The target is a bacterial Mut7-C RNAse domain-containing protein.

Target sequence: MENSVADTKIRFIADEMLGKLAKWLRILGYDTIYYREKGDNGLIQRALDENRIILTRDTKLSERKLARKCLLIKSENFWKQFEQVIKELDLDIKNKLFTRCLVCNSELIYVEKESIKEQVPEYTYQNQTNFYKCPNCERIYWAGTHRESMADLINKW

Starting minibinder: QLEELMEDLFDRFMERLGLDSDDDFDFFDEEFRRRRRRRRREEEELEELEEMMENLMKAAAGSGDEDVKVFVIMMQAALILAENGRGRYRRR

In silico complex, binder last:
Amino acid sequence: MENSVADTKIRFIADEMLGKLAKWLRILGYDTIYYREKGDNGLIQRALDENRIILTRDTKLSERKLARKCLLIKSENFWKQFEQVIKELDLDIKNKLFTRCLVCNSELIYVEKESIKEQVPEYTYQNQTNFYKCPNCERIYWAGTHRESMADLINKW
Amino acid sequence: QLEELMEDLFDRFMERLGLDSDDDFDFFDEEFRRRRRRRRREEEELEELEEMMENLMKAAAGSGDEDVKVFVIMMQAALILAENGRGRYRRR
Repeated sequence: MENSVADTKIRFIADEMLGKLAKWLRILGYDTIYYREKGDNGLIQRALDENRIILTRDTKLSERKLARKCLLIKSENFWKQFEQVIKELDLDIKNKLFTRCLVCNSELIYVEKESIKEQVPEYTYQNQTNFYKCPNCERIYWAGTHRESMADLINKW
Repeated sequence: QLEELMEDLFDRFMERLGLDSDDDFDFFDEEFRRRRRRRRREEEELEELEEMMENLMKAAAGSGDEDVKVFVIMMQAALILAENGRGRYRRR
């Protein structure tokens, strides 16, 4: 598929030391690979092939010429790491929340409540109105009232 | 104070969701969920987290600090995950 307009959607690949960070970037809706295989060359090649920003705490990796898009994560503290990525890249923290599967990194799709009736507990089915499904692993997500409360909070601040 | 609330809530969610290490990514894992189901007090713990979250939002409302806003958003997302991780829990 050809993008006729510059698609500036940011995508990440995080090294094995940054699994928590990768999970939370997926929560924000960003396509993020958590790379756990050995060897920096594989990580760098995948970042190049897929146009991903490398997230790493390894200074040597960040200085490699082929690591053209790399963000050196300065802190061991997850909260500081998350803050750094959000601020340095000016990430959208409110409009893409929960649009991506936390487990398999695929984009979620909205599904009609009736189509997933047998796939969720009866209590959940009866008490939730909006459902989303991972097309890859088929996990079902929901968060109607909490998601709306979060959006309201973000808009007021 | 606000920082204490933030630290307490963060620690609680990271532990509860199994996110306190890089290797525990899949909180949908069957063994993790089975352990949570055996704890008949999971509903009470979620209620406590909801109350702590409400208190955090009240304490943060007058802050104006963007870092605090991001933290609040993250913790609300963690609450949503805690709800989804069980598949059977939603209180009115």

All structures and binding outcomes described here were predicted by computation, and none was measured.

## Trial 1: M74->E + R90->L

Going by the prediction, I'd call M74->E + R90->L a loser for binding the target, by a wide margin. In the starting design, which served as the first template, M74 on the binder's fourth helix lay against the target's W24, W79 and F82. Binder loop residue R90 had no lasting contact. The variant could not be placed reliably on the target. A charged glutamate is a poor match for an aromatic patch and is the likelier cause, although the swaps were not tested separately.

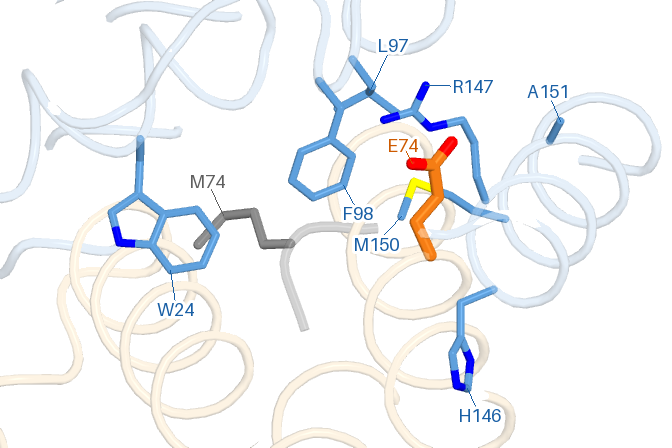
M74->E, with the variant laid onto the earlier pose near target W24, F98 and M150, showing the old side chain in gray, the new one in orange and target residues in blue. Here and below, any dashes link polar atoms that lie close in one sampled model; the text counts only contacts that most of the models share.

## Trial 2: E83->V

Honestly, the E83->V mutant looked like a large step backward in predicted binding. The binder's E83, on helix 4, had only grazed the target's Q128, W142 and H146, and with valine no dependable binding arrangement emerged. Such light contacts did not explain so large a drop. Valine lacks glutamate's polarity and is less comfortable in a helix, and either may have mattered.

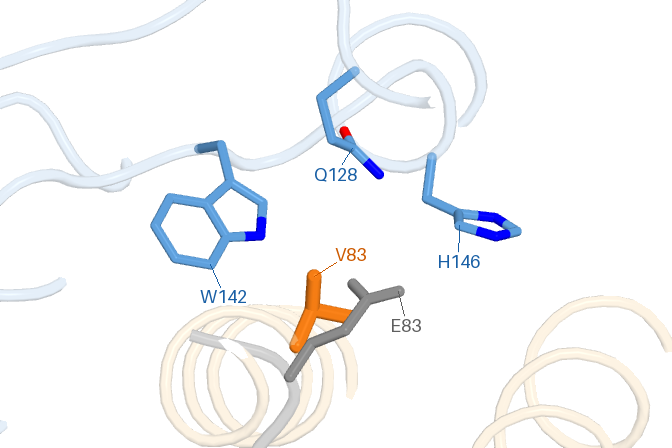
E83->V beside target Q128, W142 and H146.

## Trial 3: D22->Y + V70->A

The D22->Y + V70->A change seemed to hurt predicted binding badly. Binder loop residue D22 had hydrogen-bonded to the backbone of target G19 and K20, while V70 on helix 4 had rested against target W79 and I93. The variant's position on the target was uncertain. Tyrosine may have been too bulky for that backbone contact and alanine too small for the hydrophobic one, but the blame could not be divided.

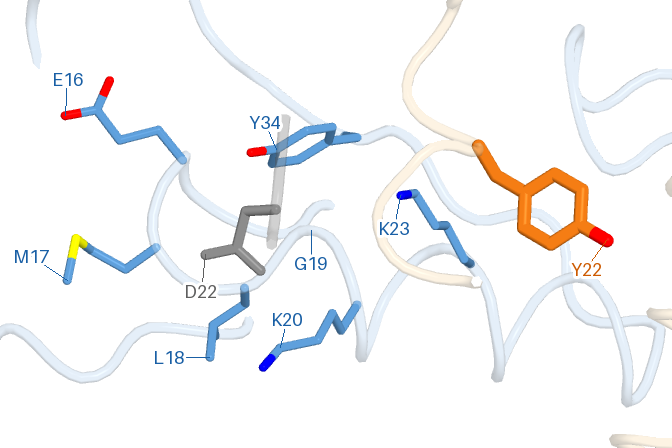
D22->Y, with the variant laid onto the earlier pose near target G19, K20 and K23.

## Trial 4: E83->I

The E83->I variant's predicted affinity for the target decreased. The drop was smaller than with valine, but again the model could not settle on a complex. Both replacements at this binder position were nonpolar and branched close to the backbone, which suggested that such side chains did not suit the spot near target Q128, W142 and H146.

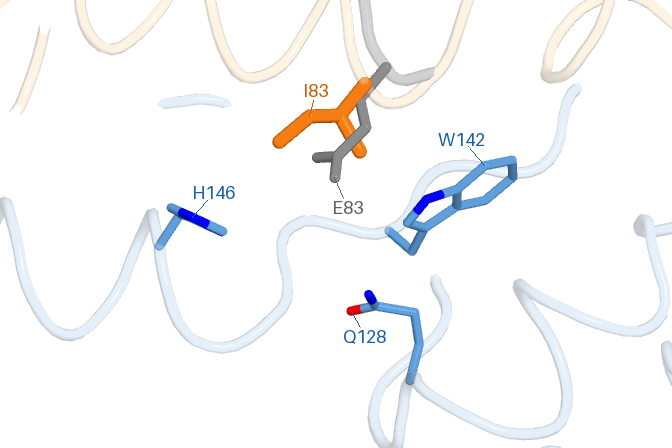
E83->I beside target Q128, W142 and H146.

## Trial 5: D20->I + E50->R

By the model's reckoning, the D20->I + E50->R variant was a far weaker binder than the template. Binder loop residue D20 had just brushed target K20, and E50 on helix 3 had just brushed target H146. No trustworthy placement was found after the swaps, and the old contacts were too faint to say why. Removing negative charge near a lysine and a histidine was one possible cause.

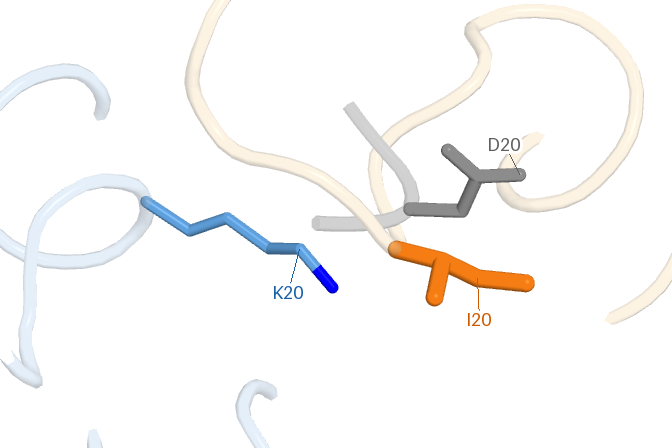
D20->I beside target K20.

## Trial 6: Q76->H

I'd call Q76->H a predicted winner for binding the target. On the binder's helix 4, glutamine had contacted target M150, whereas histidine also reached A151 and I154. Its flat ring probably covered this nonpolar face of the target helix better than a flexible amide did.

The binder also shifted as a whole. Its E7, F10 and E54 gained contacts with target W79, W24 and M150, respectively. Binder L19 left target K23 and W24, and binder D22 lost its hydrogen bond to the target's G19 backbone. Some of the benefit may therefore have come from the new seating. This variant became the template.

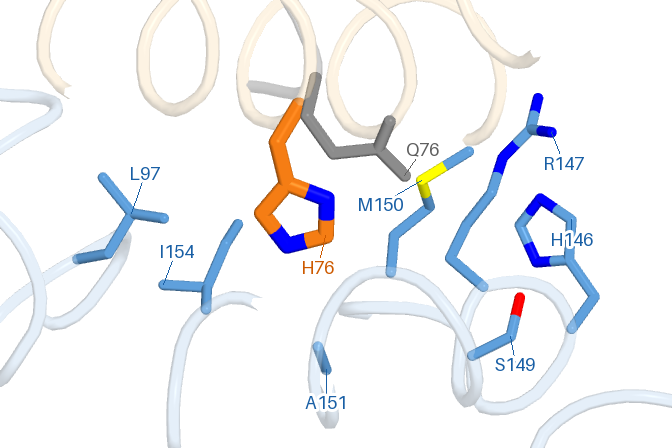
Q76->H near target R147, M150, A151 and I154.

## Trial 7: D67->R + R88->Y

The D67->R + R88->Y mutant looked like an improvement in predicted binding. Both positions were on the binder's helix 4. D67 had formed a salt bridge with target K87 but also sat close to the like charge of target E83. Arginine gave up the bridge, removed the repulsion and lay against that glutamate. At the other end, R88 had hardly reached target P121, whereas tyrosine rested on target W142, a plausible pairing of aromatic rings. Either swap could have supplied the gain.

The binder's loop rearranged too. S21 gained hydrogen bonds to target K20 and W24, and D22 traded its hydrogen bond to the K20 backbone for a salt bridge with that lysine. Both swaps joined H76 in the new template.

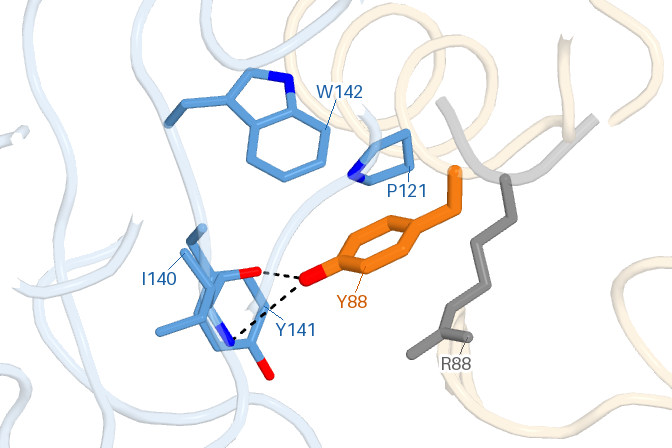
R88->Y near target P121, Y141 and W142.

## Trial 8: E7->Q + K69->Q

The E7->Q + K69->Q change seemed to hurt in the prediction. On the binder's first helix, E7 had hydrogen-bonded to target N77 and touched W79, and glutamine kept only the W79 contact. On helix 4, Q69 leaned on target W157 as lysine had. Binder D11 gained a hydrogen bond to W79, but S21 lost its bonds to target K20 and W24. Glutamate may have been the better acceptor for N77, although the second swap left that unproven.

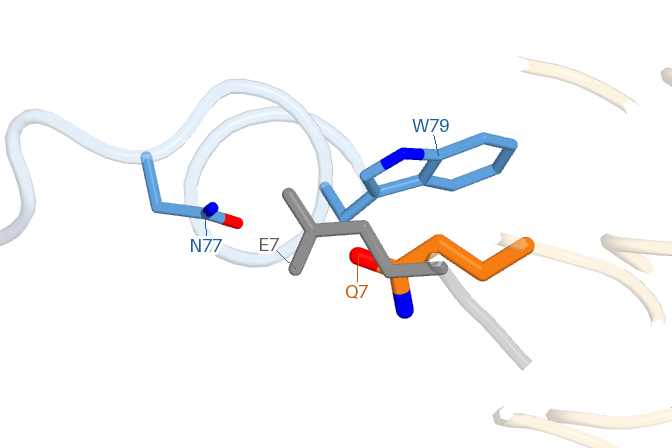
E7->Q beside target N77 and W79.

## Trial 9: F25->L

The F25->L variant's computed affinity for the target decreased. In the binder's loop, F25 had spanned target K23, W24 and I27, while leucine reached only K23. The neighboring S21 hydrogen bonds and the D22 salt bridge to target K20 disappeared as well. Hydrophobicity alone was apparently not enough here. The larger ring probably both covered the patch and steadied the loop.

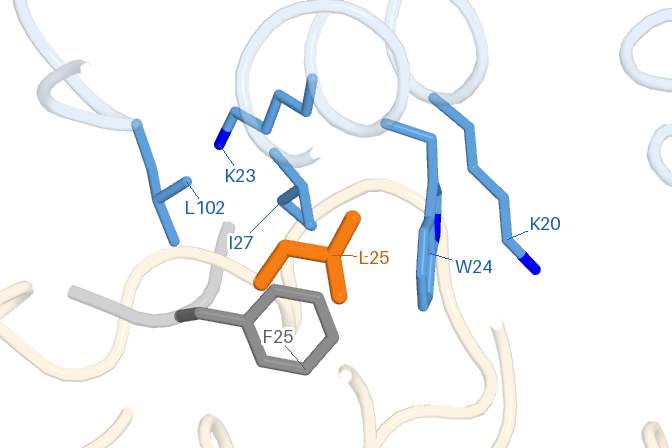
F25->L near target K23, W24 and I27.

## Trial 10: D24->M

According to the model, the D24->M variant was a weaker binder than the template. Binder loop residue D24 had only skimmed target K23 and L102. Methionine did more locally, lying against target K23 and W24 and making a backbone hydrogen bond to K23. Binder F28 also gained target L102 and Y141. However, the hydrogen bonds from binder E7 to target N77 and from binder S21 to target K20 were lost. The added contact seemed to come at the expense of the wider fit.

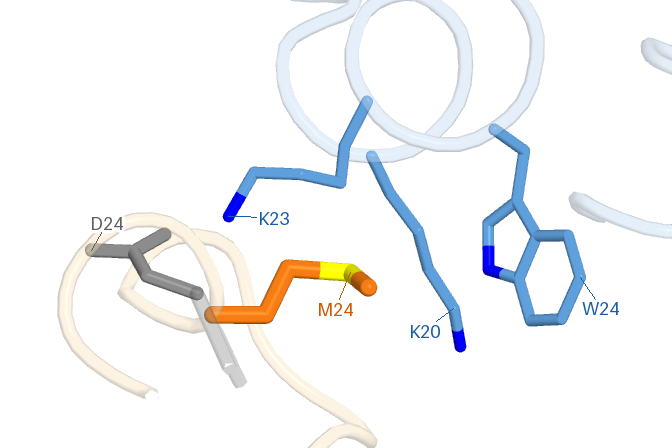
D24->M beside target K20, K23 and W24.

## Trial 11: D24->M + K69->Q

I'd call D24->M + K69->Q a loser for predicted binding to the target. This time the binder's M24 settled on target W24, and Q69 retained the contact with target W157. Binder R67 gained a salt bridge with target E83, but the E7 to N77 and S21 to K20 hydrogen bonds vanished again. Since methionine had already been unfavorable alone, the result said little about K69->Q except that it was no rescue.

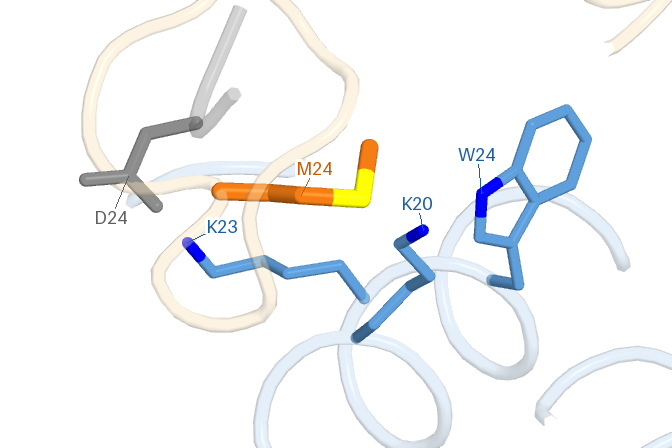
D24->M, from the double swap, beside target K20, K23 and W24.

## Trial 12: R67->K + M74->L

Honestly, the R67->K + M74->L mutant looked like a step backward in the model. Binder K67 stayed against target E83 and added a salt bridge to it. Binder L74 kept target W24, W79 and F82 but missed F78, which methionine had reached in the template. Binder F10 picked up F78, while S21 lost its hydrogen bonds. Methionine's long, flexible chain may have fitted the aromatic cluster better than branched leucine, but neither swap was isolated.

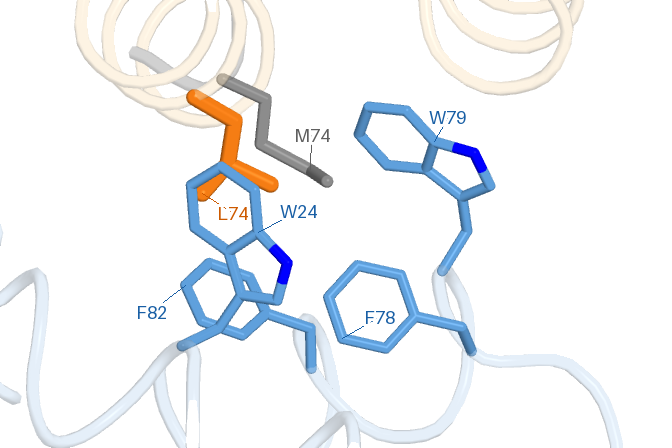
M74->L among target W24, F78, W79 and F82.

## Trial 13: D24->M + E83->D

The D24->M + E83->D change seemed to hurt modelled binding. In the current template, the binder's E83 hydrogen-bonded to target Q128 and to the backbone of G144. Aspartate still touched G144 but made neither bond, presumably because it was one carbon shorter. Binder M24 lay against target A22, K23, R26 and Y34, and the E7 to N77 and S21 to K20 bonds were again missing. The methionine was unfavorable by itself, so the cost of aspartate remained uncertain.

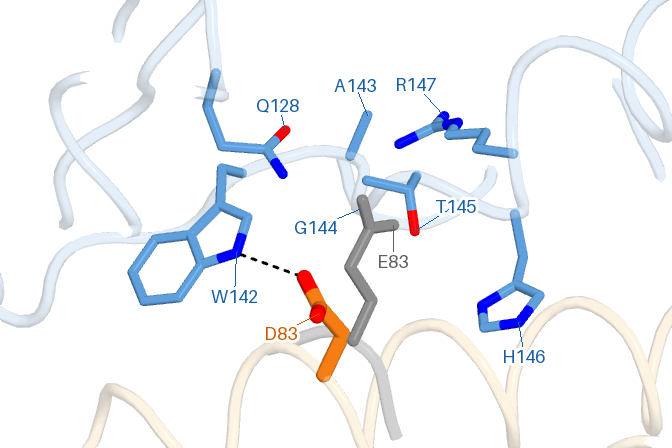
E83->D near target Q128, W142 and G144.

## Trial 14: G87->Q

The G87->Q variant's expected affinity for the target decreased. Near the end of the binder's helix 4, G87 had made a backbone hydrogen bond to target T124, whereas glutamine held no persistent contact. Binder E83 lost its bond to target Q128 and binder E7 lost its bond to N77, although R67 gained a salt bridge with target E83. Glycine may have allowed a close approach or a backbone shape that a full side chain disfavored.

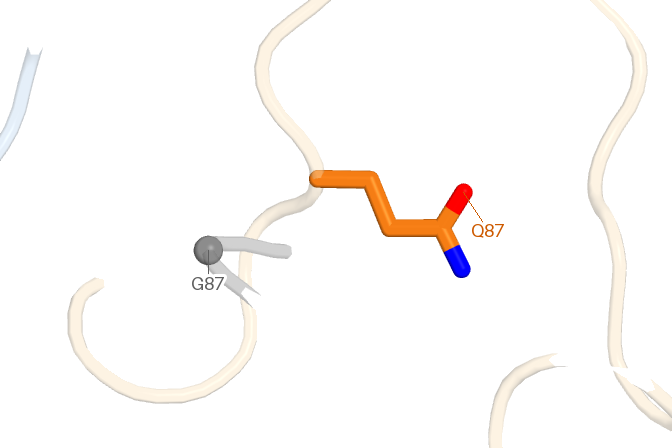
G87->Q, with the old binder laid onto the new pose and no target residue close enough to be drawn.

## Trial 15: E54->I + E83->Y

By the model's reckoning, the E54->I + E83->Y variant bound more weakly than the template. On the binder's helix 3, E54 had rested against target M150, which isoleucine scarcely reached despite being more hydrophobic. Binder Y83 lost glutamate's hydrogen bonds to target Q128 and G144 and only grazed W142. The E7 to N77 and S21 to K20 bonds also went. Both positions lost contact, so either could have contributed.

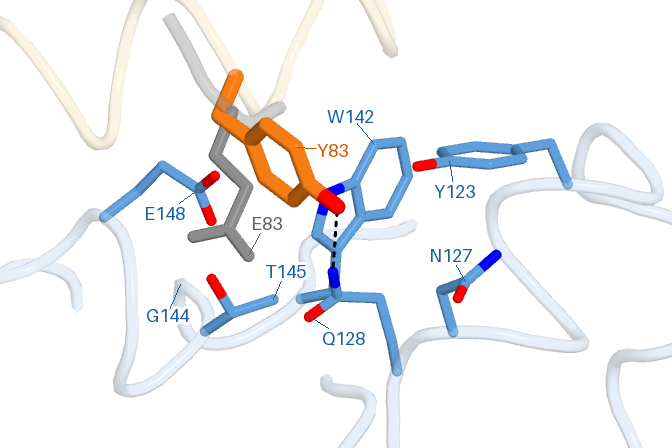
E83->Y near target Q128, W142 and G144.

## The final design

The best design was the template from trial 7, carrying D67->R + Q76->H + R88->Y. It was predicted to bind far better than the starting design, with a confidently modelled interface.

Final sequence: QLEELMEDLFDRFMERLGLDSDDDFDFFDEEFRRRRRRRRREEEELEELEEMMENLMKAAAGSGDERVKVFVIMMHAALILAENGRGYYRRR

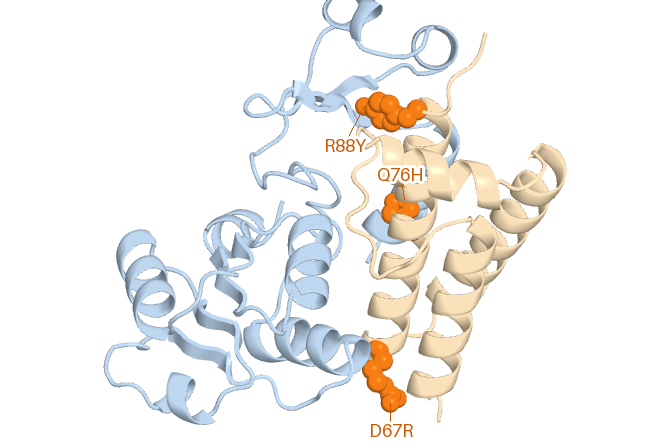
The final complex, with the target in pale blue, the binder in pale orange and the side chains that differ from the start as orange spheres.

## What this target wants

The predictions favor a binder helix that lays nonpolar side chains across the target's aromatic surface. Binder V70, F71, M74, A77 and L81 together covered target W24, F78, W79, F82 and F98, while V72 and I73 met I154 and W157. A flexible hydrophobic chain appears to suit binder position 74. The clearest single gain was histidine at 76, against target M150 and I154. Arginine at 67, facing target E83, and an aromatic ring at 88, facing W142, were favored as a pair.

Around that core, the predictions favor glutamate at binder position 83, long enough to reach target Q128 and G144, and glycine at 87 beside target T124. The binder's loop did best with a large aromatic side chain at 25 and aspartate at 24. Its S21 and D22 engaged target K20, and E7 on the first helix bonded to target N77. The S21 and E7 hydrogen bonds were often missing from variants predicted to be weaker.

The swaps to avoid, as modelled, are branched nonpolar residues at binder position 83, leucine at 25, methionine at 24, glutamine at 87 and probably a charge at 74. An extra local contact or salt bridge was no guarantee of better predicted binding when hydrogen bonds elsewhere were lost.